Replacements in a minibinder against a DUF7226 domain-containing protein

Target sequence: MDTSDFLQADDIYKVILVPSAVDKGFKTDDEIEKFIGVDSAGRQGRYYRLAAEKFGLVFNENNLSTLTVEGQNFVALEDNSSKINFIANIMHRTELFSQAIKYLGGANPKPSLTDLKDWFVQRYPGSENTAERRFSTFEKYLRATRFI

Starting minibinder: MSIEELKKIIEFLKAIRRSLFFVQFMLFYLLEALEKMLEKVGPGSGSSKVIKFLIFIVEILIEILSDILMRLEIKISKYKKKAKEEKEKEKEQ

The two are predicted to dock like this:
Amino acid sequence: MDTSDFLQADDIYKVILVPSAVDKGFKTDDEIEKFIGVDSAGRQGRYYRLAAEKFGLVFNENNLSTLTVEGQNFVALEDNSSKINFIANIMHRTELFSQAIKYLGGANPKPSLTDLKDWFVQRYPGSENTAERRFSTFEKYLRATRFI
Amino acid sequence: MSIEELKKIIEFLKAIRRSLFFVQFMLFYLLEALEKMLEKVGPGSGSSKVIKFLIFIVEILIEILSDILMRLEIKISKYKKKAKEEKEKEKEQ
């Protein structure tokens, strides 16, 4: 895994808004950023779009995002609970999250938060300081989808 | 269809969802147990071929189940939308 497999978008509930933004015609990272309510001169919009793209909900080419088939289905979901459940099932198909879910489900006794952090840091290809920040994001995704 | 009938369908689908979530967690538990067994017997042993086959089957089952759960979320949302529309029709009376 390289650093692109490690998400930087901290708020999964804003990641949920990315496919909706694209559906409404907000297709560049700057436009997505304005729609989801973050202000960072396009940097946060890129992070949230990369997360949605990693989940296969959008496709980006030359800073123009379009919905995938799964993105179209996702936008049609009635509420955030359904959208979170949908993402939880996509996470079984992503390399980093599926490995984490397998680790959490098979260990006896259940891994502590410290165990999970150590597991994550060992797999991060960059500095330990950066790994700890990425772990904070990773933990938020797992908690939102109720894997932890 | 009546609001009562739609609510019953939604609750039935949610019950199926809960059962499938439980099966999914059991499959991940089984997968990890199989991988630990494979590590213990060694990748070149005769037993390793059987364990690898079981891992392959469990991984396929997990993927199928994830797709079913994603389709189930779509179906639940469809019925929730219908129930909301029927409730709005009753307000107009």

All structures and binding changes described here are computational predictions, not experimental observations.

1. The first candidate changes binder Glu32 to Trp and Glu88 to Lys, for a large predicted gain. On helix 1, Glu32 rests against target Gly106, whereas Trp32 also reaches Ala107 and hydrogen bonds to the Gly106 backbone. Glycine leaves backbone exposed, which may suit a flat ring. Position 88 makes no lasting contact either way, but neither replacement is tested alone. Both enter the parent sequence, the best design so far.

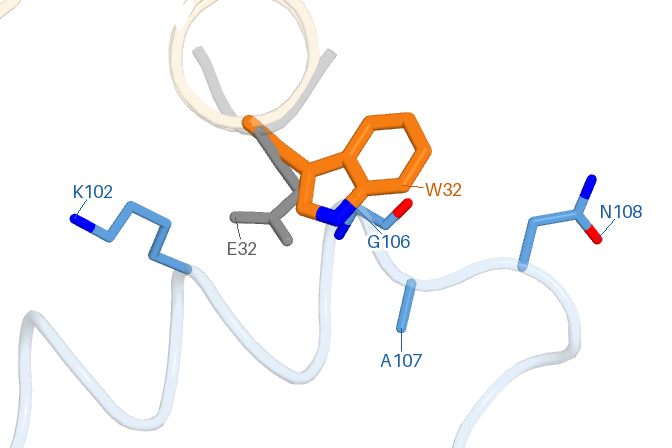
Glu32 to Trp near target Gly106 and Ala107, with the old side chain gray, the new one orange and target residues blue. The close-ups each come from a single predicted structure, whose polar contacts are dashed; a bond that most other predictions lack is treated as absent in the text.

2. Gln24 to Tyr with Lys80 to Ile gives a large predicted loss. Tyr24 still hydrogen bonds to target His92 and Asn89, the latter through its backbone, but lacks the glutamine's packing against His92. Ile80 stays against target Glu78 but cannot keep the salt bridge to Asp79. The binder's Arg71 also loses its salt bridge to target Glu70. Either replacement could be responsible, and neither is kept.

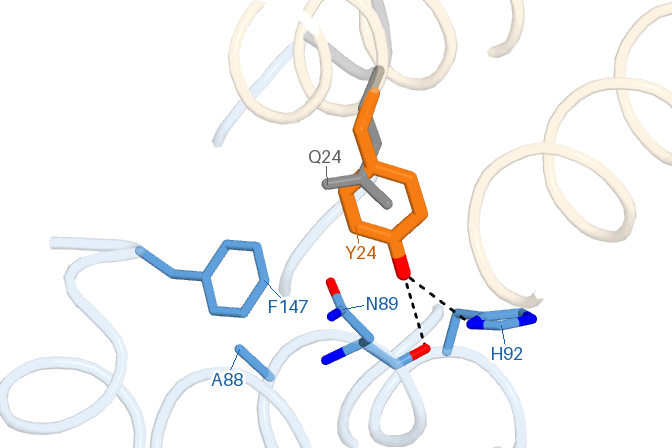
Gln24 to Tyr beside target Asn89 and His92.

3. Changing Arg17 to Leu and Leu31 to Ala brings a large predicted loss, with no reliable bound arrangement. In the parent sequence, Arg17 only grazes target Asn85, while Leu31 lies against target Lys102. Shortening leucine may remove useful cover for the lysine's hydrocarbon stem, though the two effects cannot be separated.

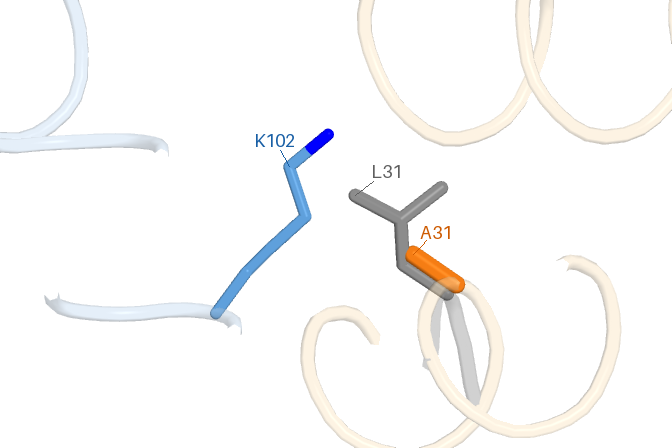
Leu31 to Ala next to target Lys102.

4. Leu65 to Ile, on helix 2, comes out as a predicted loss. Neither side chain steadily touches the target, yet binder Gln24 loses its hydrogen bond to target Asn89. Isoleucine branches close to the backbone and might shift the helices, but direct contacts do not explain the result. Leucine stays.

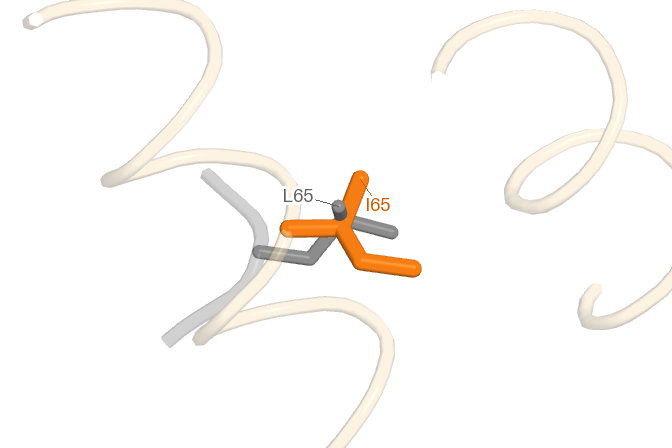
Leu65 to Ile, with no target residue close enough to draw.

5. With Val41 to Ser, predicted binding is essentially unchanged. This helix 1 position has no persistent target contact with either residue, which probably explains the tolerance. The parent sequence keeps valine.

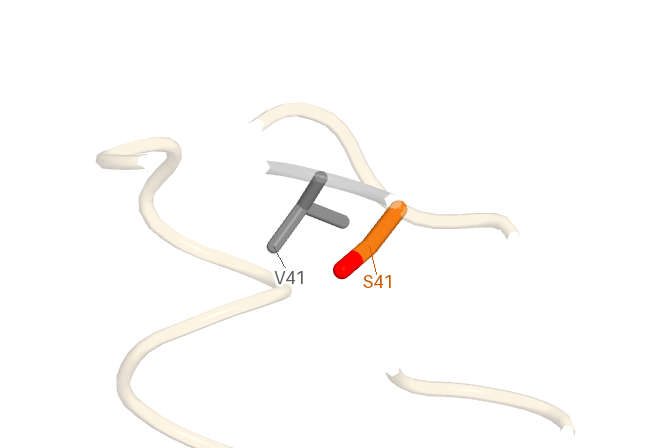
Val41 to Ser, with no target residue near enough to show.

6. A large predicted loss follows Met70 to His together with Lys84 to Asn, and the model cannot place this candidate confidently. In the parent sequence, Met70 lies against target Phe86, Asn89, Ile90 and Arg93, and Lys84 forms a salt bridge with target Glu78. The pair swaps a flexible hydrophobic chain for a polar ring and removes a complementary charge. Either could matter, and both are dropped.

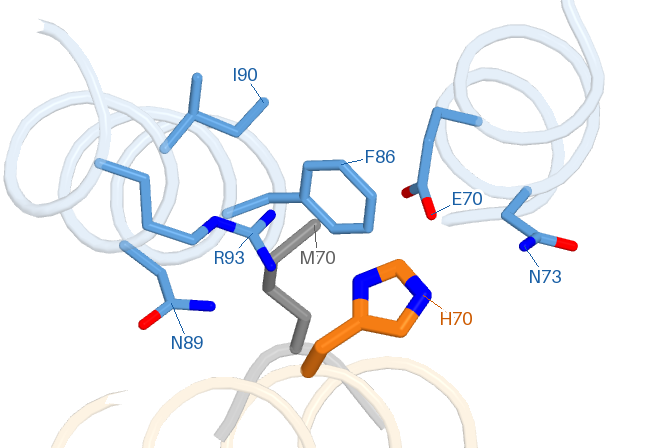
Met70 to His among target Phe86, Asn89, Ile90 and Arg93.

7. Glu63 to Tyr yields a large predicted gain. The glutamate on helix 2 has no steady partner, while tyrosine settles against target Arg93. Aromatic rings pair well with arginine's flat, charged end, a plausible source of the benefit. Tyr63 joins the parent sequence.

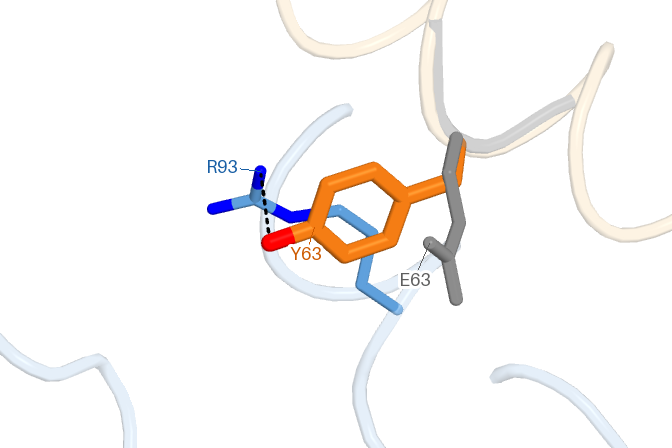
Glu63 to Tyr beside target Arg93.

8. Taking the new Tyr63 to Asp produces a predicted loss. Aspartate still touches target Arg93 and even adds a salt bridge. Since both acidic residues trail tyrosine here, a broad ring seems more useful than an opposite charge, perhaps because water competes for the ion pair. Tyr63 remains.

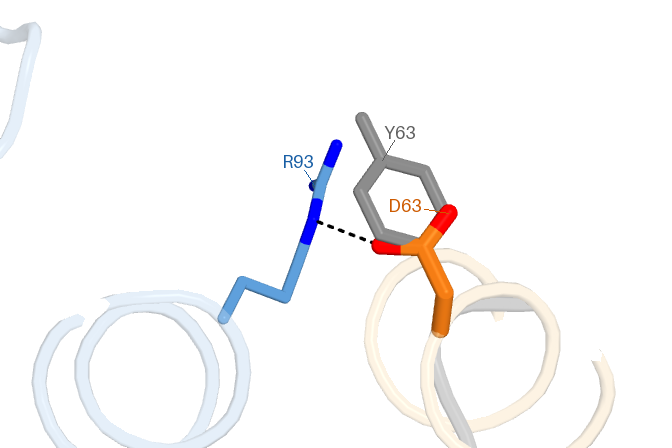
Tyr63 to Asp beside target Arg93.

9. For Ser77 to Met, the result is a large predicted loss. The serine on helix 2 sits against the target loop at Leu77 and Glu78 and hydrogen bonds to the Glu78 backbone. The methionine candidate has no dependable docked structure, so crowding and loss of the hydroxyl are only likely explanations. Serine is retained.

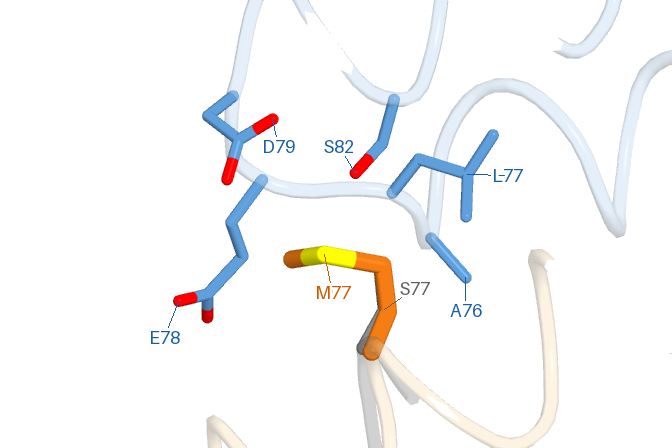
Ser77 to Met at the target loop containing Leu77, Glu78 and Asp79.

10. Phe21 to Trp registers a predicted gain. Phenylalanine on helix 1 only brushes target Asn85, and the larger indole makes fuller contact, apparently closing a gap. Elsewhere, binder Tyr29 meets target Gly106 and Met70 meets target Glu70. At target Asn89, Ser66 gains a backbone hydrogen bond while Gln24 loses its bond, so the benefit may not be purely local. Trp21 is carried forward.

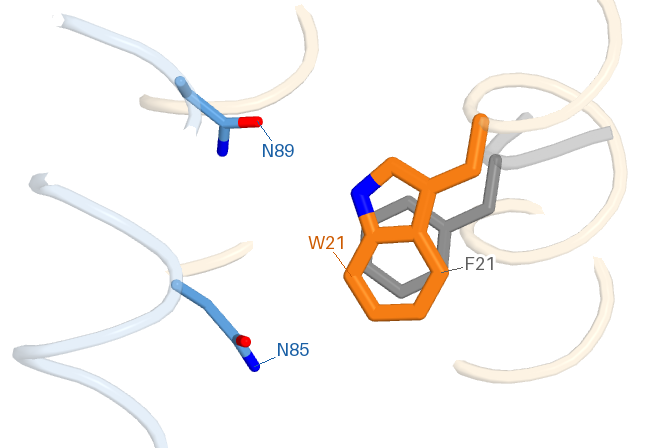
Phe21 to Trp near target Asn85 and Asn89.

11. Arg17 to Gln plus Phe25 to Tyr leaves predicted binding about level. Before and after, position 17 just skims target Asn85 and position 25 just skims target Gly105. New hydrogen bonds, from binder Trp21 to target Asn89 and binder Glu73 to target Ser82, bring no clear advantage. The parent sequence stands.

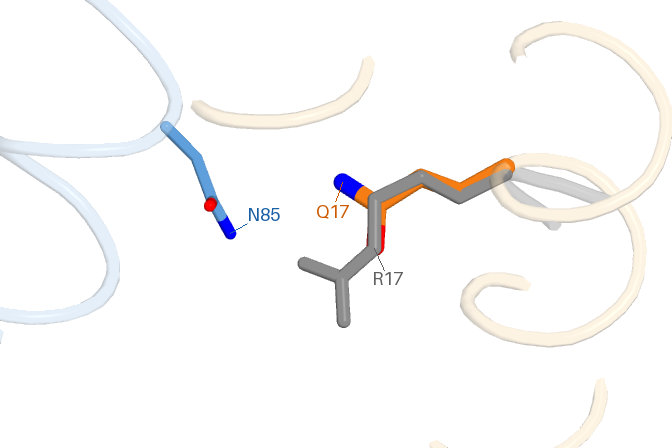
Arg17 to Gln near target Asn85.

12. Leu69 to Thr makes no appreciable predicted difference. Both residues lie against target Asn89, and threonine adds hydrogen bonds to it through side chain and backbone. These may merely offset the smaller hydrophobic surface and the cost of shedding water. Leu69 stays.

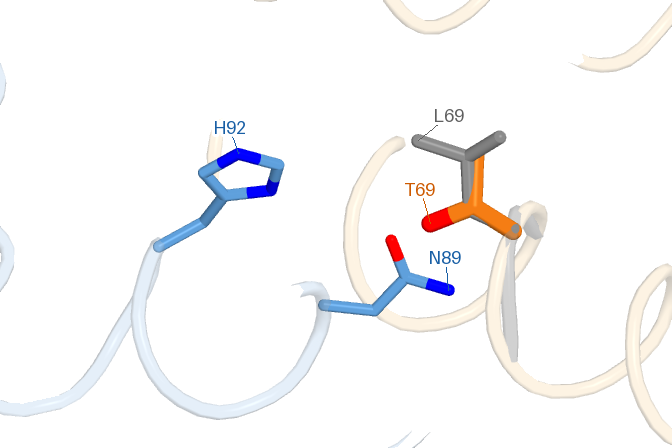
Leu69 to Thr near target Asn89 and His92.

13. Combining Trp32 to Ser with Met70 to Trp leads to a large predicted loss. Ser32 scarcely reaches target Gly106 or Lys102, and binder Tyr29 also leaves Gly106. Trp70 keeps target Glu70 and Phe86 but misses Ile90 and Arg93, so more bulk does not mean more coverage. Both sites lose packing, and the blame cannot be divided. Neither replacement is adopted.

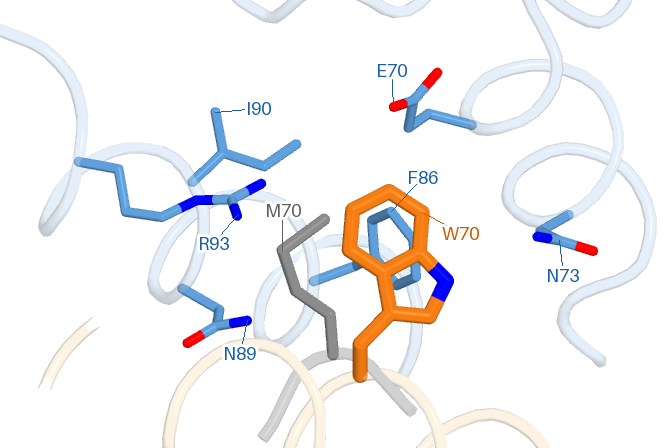
Met70 to Trp among target Glu70, Phe86, Ile90 and Arg93.

14. Lys81 to Arg is roughly neutral in the prediction. Both hydrogen bond to the backbone of target Ala76, and arginine forms a salt bridge with target Glu78 where lysine simply lies against it. Binder Lys84 already pairs with that glutamate, so another partner may add little. Lysine is kept.

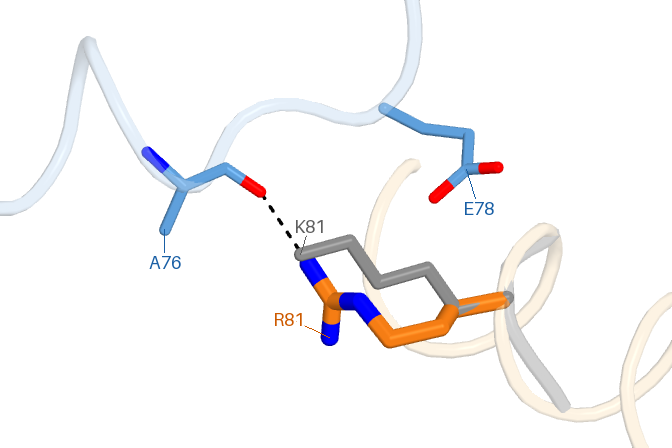
Lys81 to Arg beside target Ala76 and Glu78.

15. Shortening Glu73 to Asp causes a predicted loss. Glutamate both touches and hydrogen bonds to target Asn85, while aspartate bonds to target Asn89 instead. The charge is identical, which suggests that the extra carbon matters for reaching Asn85. Glu73 remains.

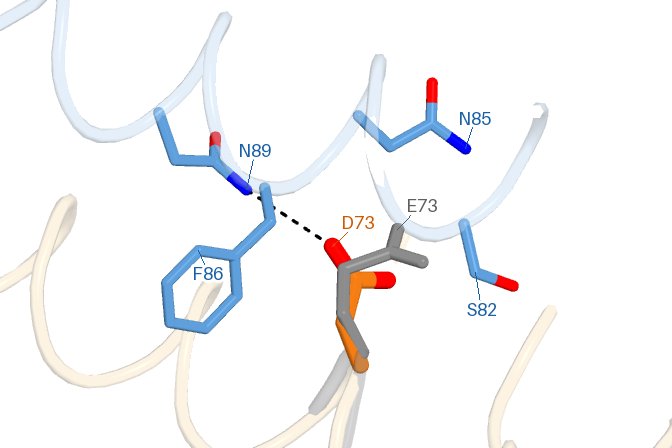
Glu73 to Asp near target Asn85 and Asn89.

16. Met70 to Gln, on its own, gives a large predicted loss. Glutamine touches target Phe86 and Asn89 but gives up Glu70, Ile90 and Arg93, and binder Leu69 comes away from Asn89. Its length is similar to methionine's, so the polar amide is probably the problem beside Phe86 and Ile90. A preference for a flexible, nonpolar chain would also fit the histidine and tryptophan candidates. Met70 stays.

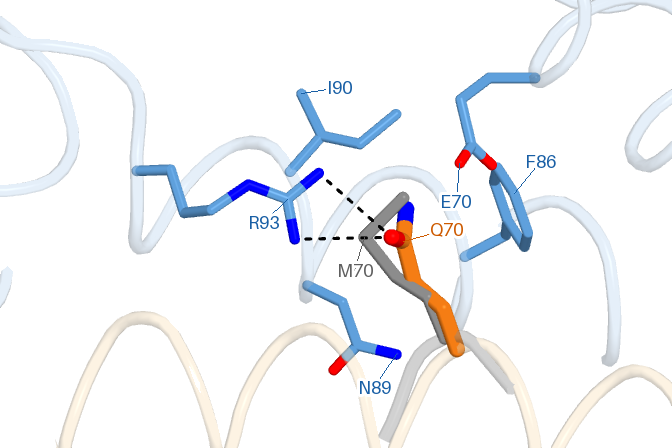
Met70 to Gln among target Glu70, Phe86, Asn89, Ile90 and Arg93.

The best design overall is candidate 10, a large predicted gain over the start. It carries Phe21 to Trp, Glu32 to Trp, Glu63 to Tyr and Glu88 to Lys, and its interface is modelled with confidence.

Final sequence: MSIEELKKIIEFLKAIRRSLWFVQFMLFYLLWALEKMLEKVGPGSGSSKVIKFLIFIVEILIYILSDILMRLEIKISKYKKKAKEEKKKEKEQ

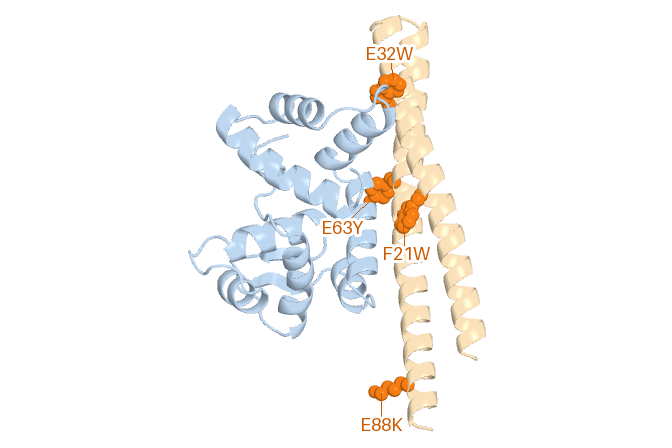
The final complex, with the target pale blue, the binder pale orange and side chains that differ from the start as orange spheres.

For this target, the predictions favor a flexible hydrophobic residue at binder position 70, with methionine covering target Phe86 and Ile90. Around it they favor aromatics: Tyr63 on target Arg93, Trp21 on target Asn85 and probably Trp32 on target Gly106, although that one is only tested in pairs. Binder Glu73 appears to need its full reach to Asn85, and position 77 suits a small hydrogen-bonding residue against the target loop.

The modelled interface also uses binder Gln24 on target His92, Phe28, Leu31 and Glu35 around target Lys102, and Lys80, Lys81 and Lys84 by the acidic target Glu78 and Asp79, though their individual contributions are not established. The predictions argue against polar or bulky residues at 70, a long side chain at 77, acids at 63, aspartate at 73 and isoleucine at 65. Extra hydrogen bonds or salt bridges, as at 69 and 81, do not by themselves bring a predicted gain.